# Fitting a helical minibinder to the loops of an HNH protein

Loops pose an awkward chemical problem: they offer an irregular mix of greasy side chains and polar backbone, and a binder that covers a polar group must make up for the water it displaces. Here a 93-residue minibinder faces loops of an HNH endonuclease signature motif containing protein from Streptomyces.

Target: MPLLNRLLARTSKVGLPPADRPDLSLCWLWQGATDRNGYGVFHHRQPGTNFAHRLMYEALVGPIPQGLVIDHLCRVPACCNPDHLEPVTHAENVRRGRGVEVSRRLAAARTHCPNGHLYEDGSFRINERGPKKGRRRCLVCSRALNRKYRAAHQQDGDQ

Starting binder: SLKELELYAENISNFNELLLSGKFKNNGIIVDQQELAVKYLSKIVTKKERKKLLKFFKKLRKKGKLSKKEIKKLVKIQEKIVKKIEKEIKKRQ

Folding the sequences together gives this model.
């Protein structure tokens, strides 16, 4: 029980799963060291992996089948919640990563403009014509551009 | 949904406990997740509250820590938000 207790002591139940997985519980975020890809690392003296998420999965669920990697369903590499971890083939893990990035970009476009401003009441307008009809237009970006335009005294015709 | 509101309230409460415990290490991932919670709660969190929270989160990311006074202020704001979430949950029962 010492290894599991040591893992839990370095883990906090904070963190929201992505918006497209509202079925998931809170992430369990690793508070120790991480590698350059964001995976939690826990140095212990026993044989086997030093990845915190693999150690937590093996402690709470069971052995990971040989040749499989762990996919983080929440897409948070530092998450150690076993309910967010699924053993999969390496090929499947790569395929899921590409699909997740596309889905993440689409979800961000629904909540934020391309420059990162949150769409909320009073911060956007719906385009009423043109090829972007029906899409949101960020007013934060527009106001910033208008300030720069006026400060520069530039003339762009009908603007 | 009721489930999402319960999740947000639990997340905020757990983050407050982490801050108050003194065990919080600066981890950009944890701060990113708290910023995400604020963004998802746009109908419950007032514009003024959001501005204050994001300012604390920015400082936490840059400096790695907050003073004890700053932690108390952050926790108070977040406790008010949890109470608003709890009222919304009760209203939707």
């Amino acid at each position: 029980m010492p290894l599991l207790n040591r893992l839990l002591a370095r883990t906090s139940k904070v963190g929201l799963p992505p918006a497209d997985r509202p079925d998931l519980s809170l992430c369990w975020l690793w508070q120790g060291a991480t590698d350059r890809n964001g995976y939690g690392v826990f140095h212990h003296r026993q044989p086997g992996t030093n990845f915190a998420h693999r150690l937590m999965y093996e402690a709470l669920v069971g052995p990971i089948p040989q040749g499989l990697v762990i996919d983080h369903l929440c897409r948070v590499p530092a998450c150690c919640n076993p309910d967010h971890l699924e053993p999969v083939t390496h090929a499947e893990n790569v395929r899921r990563g590409r699909g997740v990035e596309v889905s993440r970009r689409l979800a961000a476009a629904r909540t934020h403009c391309p420059n990162g401003h949150l769409y909320e009441d009073g911060s956007f307008r719906i385009n009423e014509r043109g090829p972007k009809k029906g899409r949101r237009r960020c007013l934060v970006c527009s106001r910033a551009l208008n300030r720069k335009y006026r400060a520069a005294h530039q003339q762009d015709g009908d603007q | 949904s009721l489930k999402e509101l319960e999740l947000y309230a639990e997340n905020i409460s757990n983050f407050n406990e982490l801050l108050l415990s003194g065990k919080f290490k600066n981890n950009g991932i944890i701060v990113d997740q708290q910023e995400l919670a604020v963004k998802y709660l746009s109908k419950i969190v007032t514009k003024k509250e959001r501005k204050k929270l994001l300012k604390f989160f920015k400082k936490l990311r840059k400096k790695g820590k907050l003073s004890k006074k700053e932690i108390k202020k952050l926790v108070k704001i977040q406790e008010k938000i949890v109470k608003k979430i709890e009222k919304e949950i009760k209203k939707r029962q």

The structures and binding effects below are a prediction model's best guesses, and none has been measured. Each mutant is compared with the parent, the best design so far, and its mutations carry forward only if it comes out ahead.

## 1. L7I/E10F/L18Q/K39E

Binder Leu7 rests on target Leu16, Pro17, Ser25 and Leu26, binder Glu10 on target Leu26, and binder Leu18 on target Ser12 and Gln31; binder Lys39 has no lasting contact. What happens when all four change?

Result: A large predicted loss. The binder cannot be placed reliably, and no single mutation can be blamed.

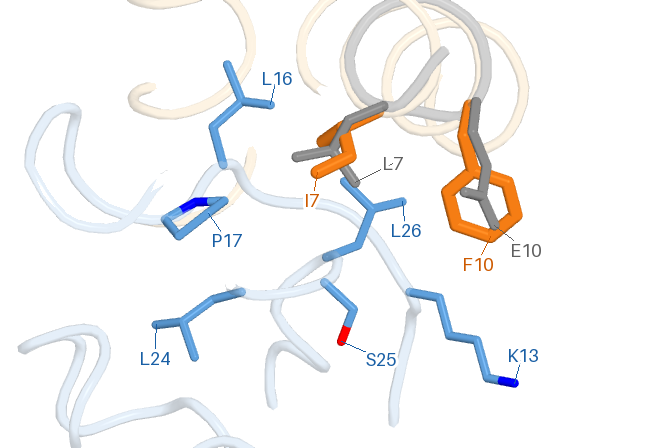
L7I/E10F overlaid on the parent's pose near target Leu16, Pro17 and Leu26, with old side chains gray, new ones orange and target residues blue. In every panel, a dashed line is a polar contact in that particular model; the description keeps to bonds found in a majority of the models.

## 2. N14M

Binder Asn14 hydrogen-bonds to the backbone of target Lys13. Can methionine stand in?

Result: The mutant falls far behind in the prediction, with no dependable placement. Methionine's side chain cannot replace the amide's hydrogen bond, which probably anchors the first helix.

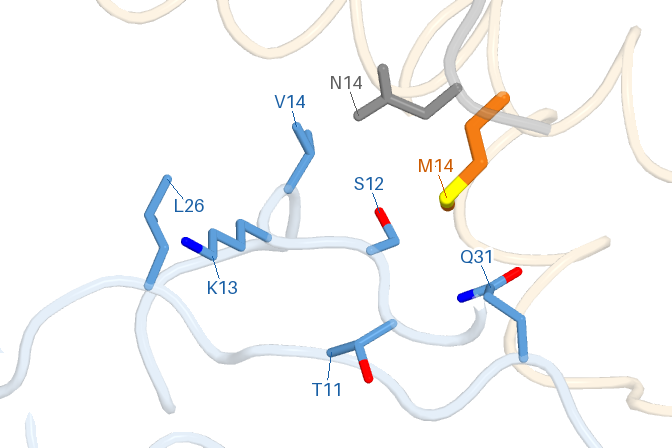
N14M beside target Ser12, Lys13 and Val14.

## 3. E10Q/N11Y

Binder Glu10 touches target Leu26, while binder Asn11 bonds to the target's Gly15 backbone and contacts its Leu16 and Leu26. How do an amide and a ring fare here?

Result: The predicted loss is large and the binding geometry uncertain. Either the missing charge or the bulky ring could contribute.

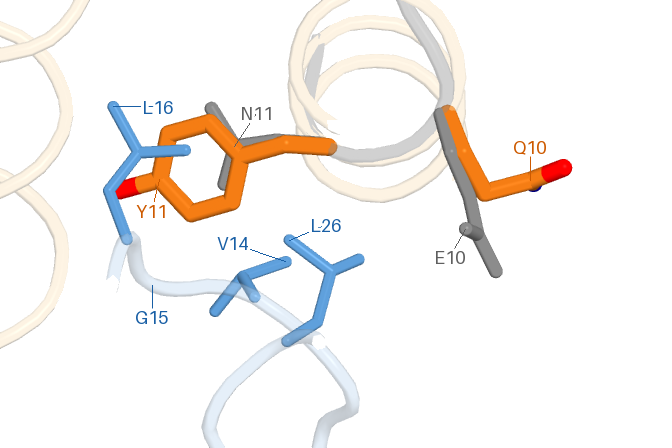
E10Q/N11Y overlaid on the parent's pose near target Gly15, Leu16 and Leu26.

## 4. L7R

Binder Leu7 lies against target Leu16, Pro17, Ser25 and Leu26. Does arginine suit this spot?

Result: It comes out far behind in the prediction, without a convincing pose. A long, charged side chain may be hard to accommodate on this largely nonpolar patch.

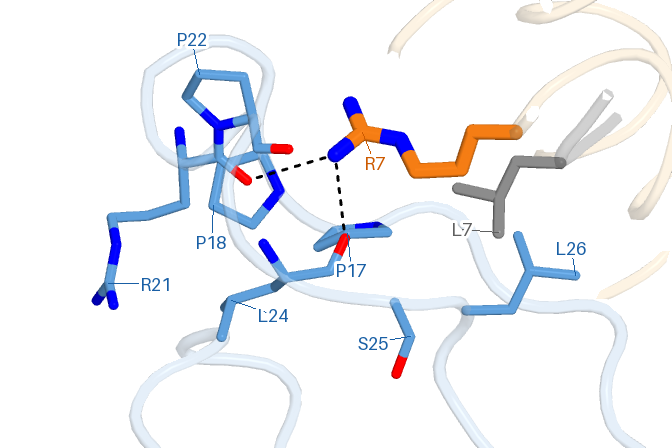
L7R near target Pro17, Arg21 and Leu26.

## 5. N11Y/I30V

Binder Asn11 bonds to target Gly15, and binder Ile30, in the second helix, meets target Val14 and Leu29. What if one grows and the other shrinks?

Result: A predicted loss. Binder Tyr11 touches target Val14, Leu16 and Leu26 but lacks the hydrogen bond, and binder Ile29 and Val30 both lose target Leu29. The added packing on Val14 apparently cannot compensate.

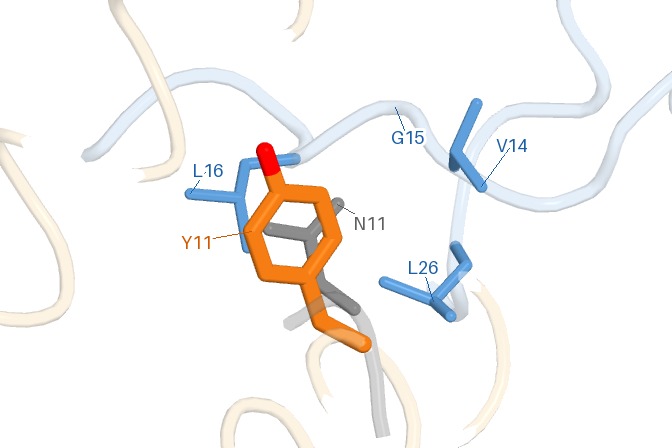
N11Y beside target Val14, Gly15, Leu16 and Leu26.

## 6. L18M/K39L

Binder Leu18 contacts target Ser12 and Gln31, whereas binder Lys39 has no regular partner. What do methionine and leucine bring?

Result: This pair comes out behind in the prediction. The binder shifts, its Met18 only grazes target Ser12, and its Leu39 stays unengaged, although its Lys3 reaches target Asp23. Leucine's branched shape may fit position 18 better.

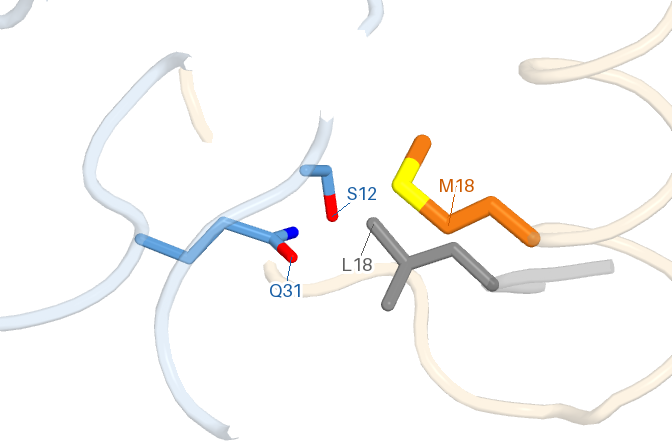
L18M beside target Ser12 and Gln31.

## 7. I29V/Y40R

Binder Ile29 sits on target Leu29, and binder Tyr40 brushes target Leu16 and Ala19. How do valine and arginine compare?

Result: A predicted gain makes this the parent. Binder Val29 keeps its contact, while binder Arg40 lies on target Leu16 and bonds to the Pro17 backbone. Arginine's combination of a nonpolar stem and a hydrogen-donating tip is a plausible cause, though it is not tested alone.

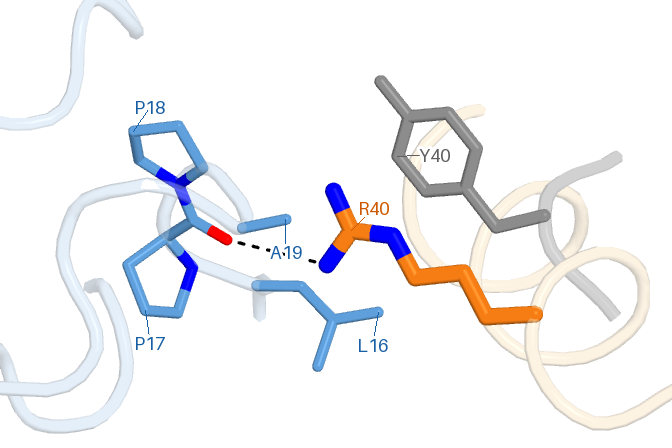
Y40R beside target Leu16, Pro17 and Ala19.

## 8. F15Y/V29R

Binder Phe15 skims target Val14, and binder Val29 contacts target Leu29. Is there a place for more polarity?

Result: The mutant drops behind in the prediction. Binder Tyr15 still skims Val14, and binder Arg29 hardly meets target Leu29 and Ala78. The binder moves, losing its bonds to the target's Gly15 and Trp30 backbones, perhaps because arginine is poorly suited to that nonpolar spot.

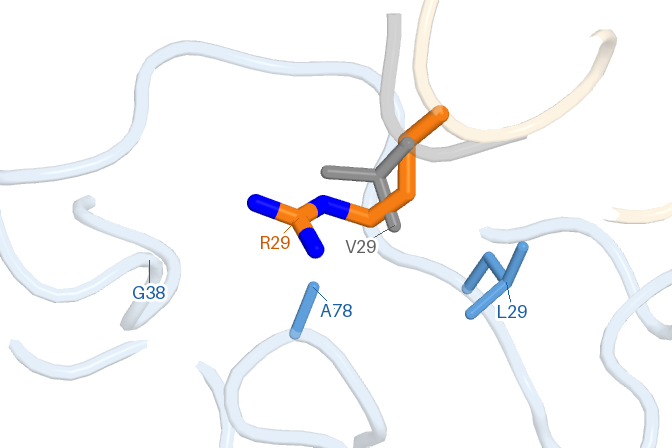
V29R near target Leu29 and Ala78.

## 9. N11A/I30F

Binder Asn11 bonds to target Gly15, while binder Ile30 now touches target Val14, Leu29 and Gln31. What follows from trimming the first and enlarging the second?

Result: A predicted tie, so the parent stays. Binder Ala11 gives up the hydrogen bond, but binder Phe30 adds target Trp30, and binder Asn27 and Gln34 gain bonds to the target's Gly32 and Val14 backbones. Contacts with target Ser12 and Gln31 are lost elsewhere, so the changes may cancel.

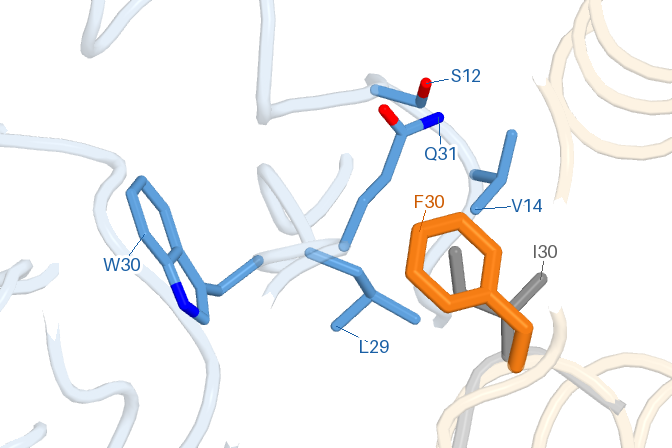
I30F among target Val14, Leu29, Trp30 and Gln31.

## 10. N14D/N27H/Q33W/Q34F

Binder Asn14, Asn27 and Gln33 bond to the backbones of target Lys13, Trp30 and Leu16, respectively; binder Gln34 grazes target Val14 and Gly15. Can an acid and three rings replace these amides?

Result: A large predicted loss, with no trustworthy pose. Disturbing three backbone bonds at once is a likely reason.

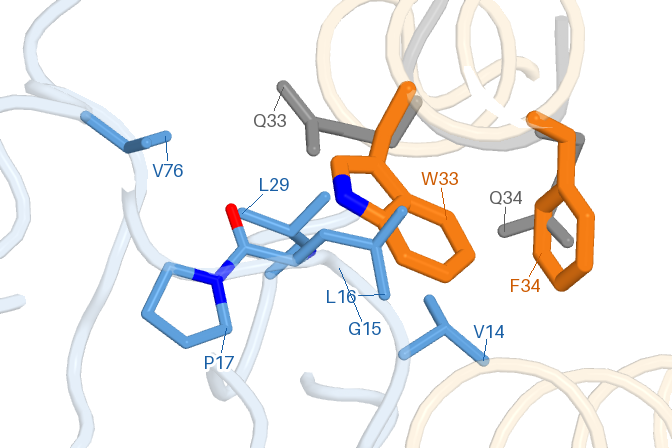
Q33W/Q34F overlaid on the parent's pose near target Gly15, Leu16 and Leu29.

## 11. N11S/L18K/I30F/R40H

Binder Asn11 and Arg40 bond to target Gly15 and Pro17, binder Leu18 meets target Ser12 and Gln31, and binder Ile30 covers target Val14, Leu29 and Gln31. How does this combination fare?

Result: It lands far behind in the prediction and has no clear placement. Since binder Phe30 is tolerated in mutant 9, suspicion falls mainly on the other three mutations.

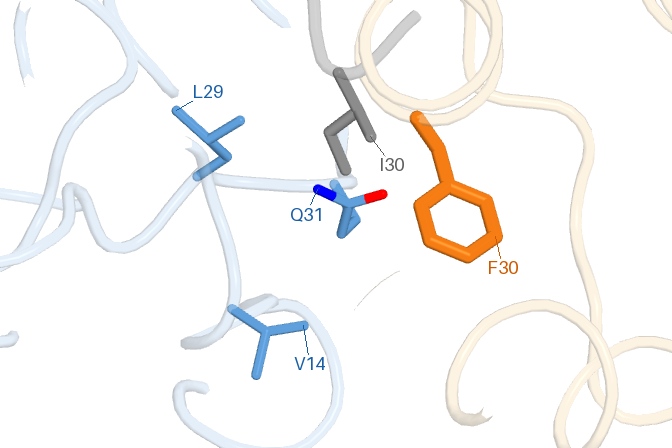
I30F beside target Val14, Leu29 and Gln31.

## 12. Q33H

Binder Gln33 touches target Gly15 and Leu29 and bonds to the Leu16 backbone. What does histidine do here?

Result: It comes out ahead in the prediction and joins the parent. Binder His33 keeps those interactions and adds packing on target Leu16 and Val76. Its ring seems to supply more surface while preserving the polar link.

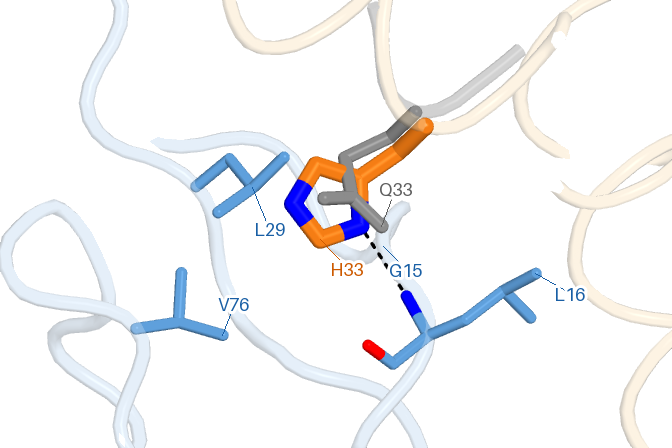
Q33H among target Gly15, Leu16, Leu29 and Val76.

## 13. F15R

Binder Phe15 makes only light contact with target Val14. Is this position free to vary?

Result: Arginine brings a large predicted loss and no reliable pose. The contacts do not explain this; the phenylalanine may support the binder's own fold.

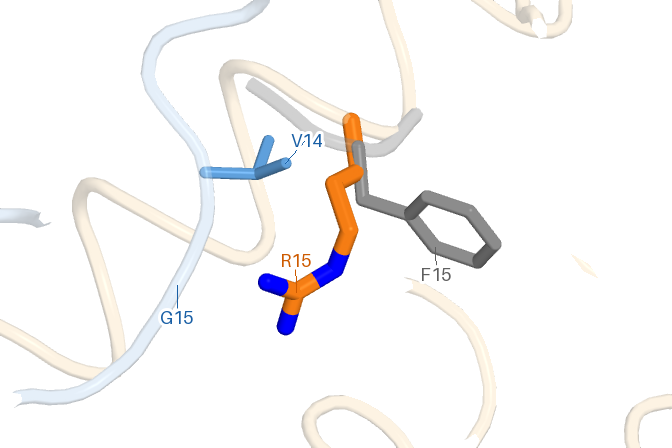
F15R overlaid on the parent's pose near target Val14 and Gly15.

## 14. S1M/E4L/L7Q/V29I

Binder Ser1 has no stable contact and binder Glu4 brushes target Ala19. Binder Leu7 meets target Pro17, Ser25 and Leu26, and binder Val29 meets target Leu29. What comes of changing them together?

Result: A predicted gain, and all four carry forward. Binder Leu4 covers target Ala19 and Pro22, binder Gln7 keeps target Pro17 and bonds to the Leu24 backbone, and binder Ile29 adds target Ala78. Binder Met1 stays free, while binder Lys3 and Arg40 pick up target Pro22 and Ala19. Wider packing and the new bond may share the credit.

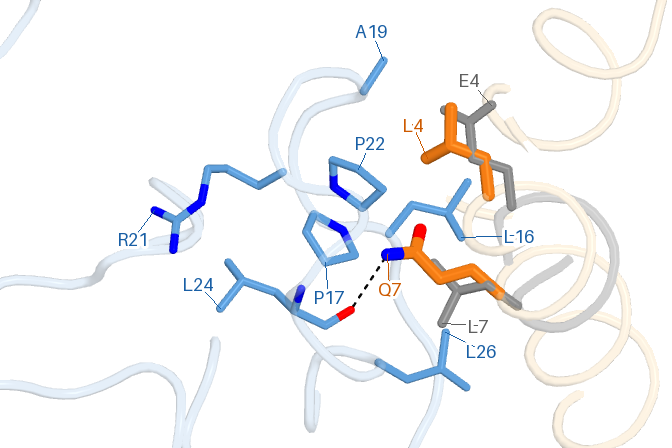
E4L/L7Q near target Pro17, Ala19, Pro22 and Leu24.

## 15. L18Q/Q34P

Binder Leu18 rests on target Ser12, and binder Gln34 just reaches target Val14. How are glutamine and proline received?

Result: The mutant trails far behind in the prediction, its placement unresolved. Proline may distort the second helix, though losing the leucine could also matter.

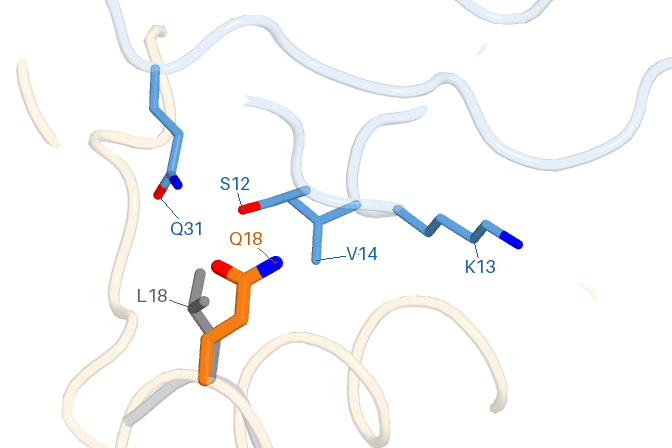
L18Q overlaid on the parent's pose near target Ser12 and Gln31.

## 16. H33F/L36M

Binder His33 touches target Gly15, Leu16, Leu29 and Val76 and bonds to the Leu16 backbone, while binder Leu36 also contacts Leu16. Can phenylalanine and methionine do the same jobs?

Result: A large predicted loss. Both new residues leave target Leu16 and touch target Arg105, and binder Arg40 loses target Ala19. Phenylalanine's inability to form the hydrogen bond probably contributes, but the methionine cannot be excluded.

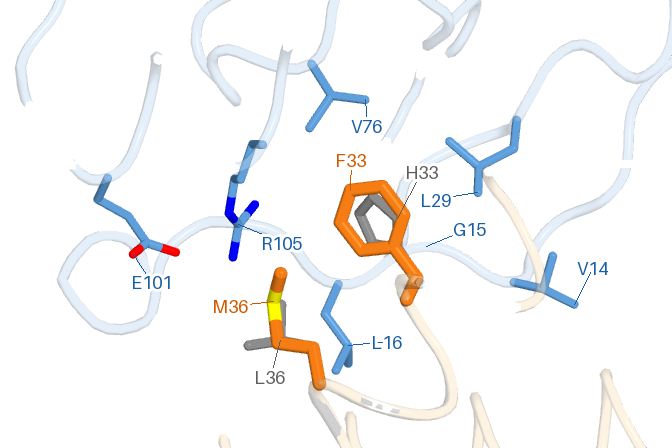
H33F/L36M near target Leu16, Leu29 and Arg105, with the parent overlaid on the mutant's pose.

## What the predictions favor

Mutant 14 is the best overall. It carries S1M/E4L/L7Q/Q33H/Y40R, with binder position 29 back to isoleucine, and comes out far ahead of the start in the prediction, with a confidently modelled interface.

Final binder: MLKLLEQYAENISNFNELLLSGKFKNNGIIVDHQELAVKRLSKIVTKKERKKLLKFFKKLRKKGKLSKKEIKKLVKIQEKIVKKIEKEIKKRQ

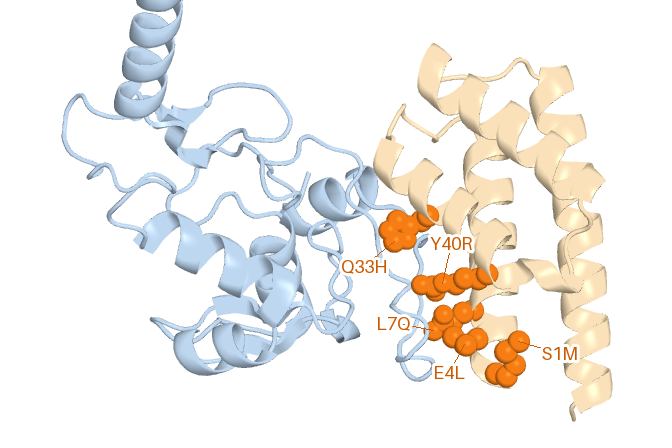
The final complex, with the target pale blue, the binder pale orange and side chains that differ from the start as orange spheres.

The predictions favor side chains that hydrogen-bond to the target's loop backbone: binder Gln7 to target Leu24, Asn11 to Gly15, Asn14 to Lys13, Asn27 to Trp30, His33 to Leu16 and Arg40 to Pro17. Single mutations support Asn14 and His33 most directly, while Asn11 appears replaceable in at least one combination.

Around these bonds, they favor nonpolar packing: binder Leu4 on target Ala19 and Pro22, binder Leu18 on target Ser12, binder Ile29 and Ile30 on target Leu29, and binder Tyr8 and Leu36 on target Leu16.

They disfavor arginine at binder positions 7 and 15 and methionine at 14. On evidence from combined mutations only, they also argue against arginine at 29, tyrosine at 11, phenylalanine or tryptophan at 33, proline at 34 and replacing Leu18.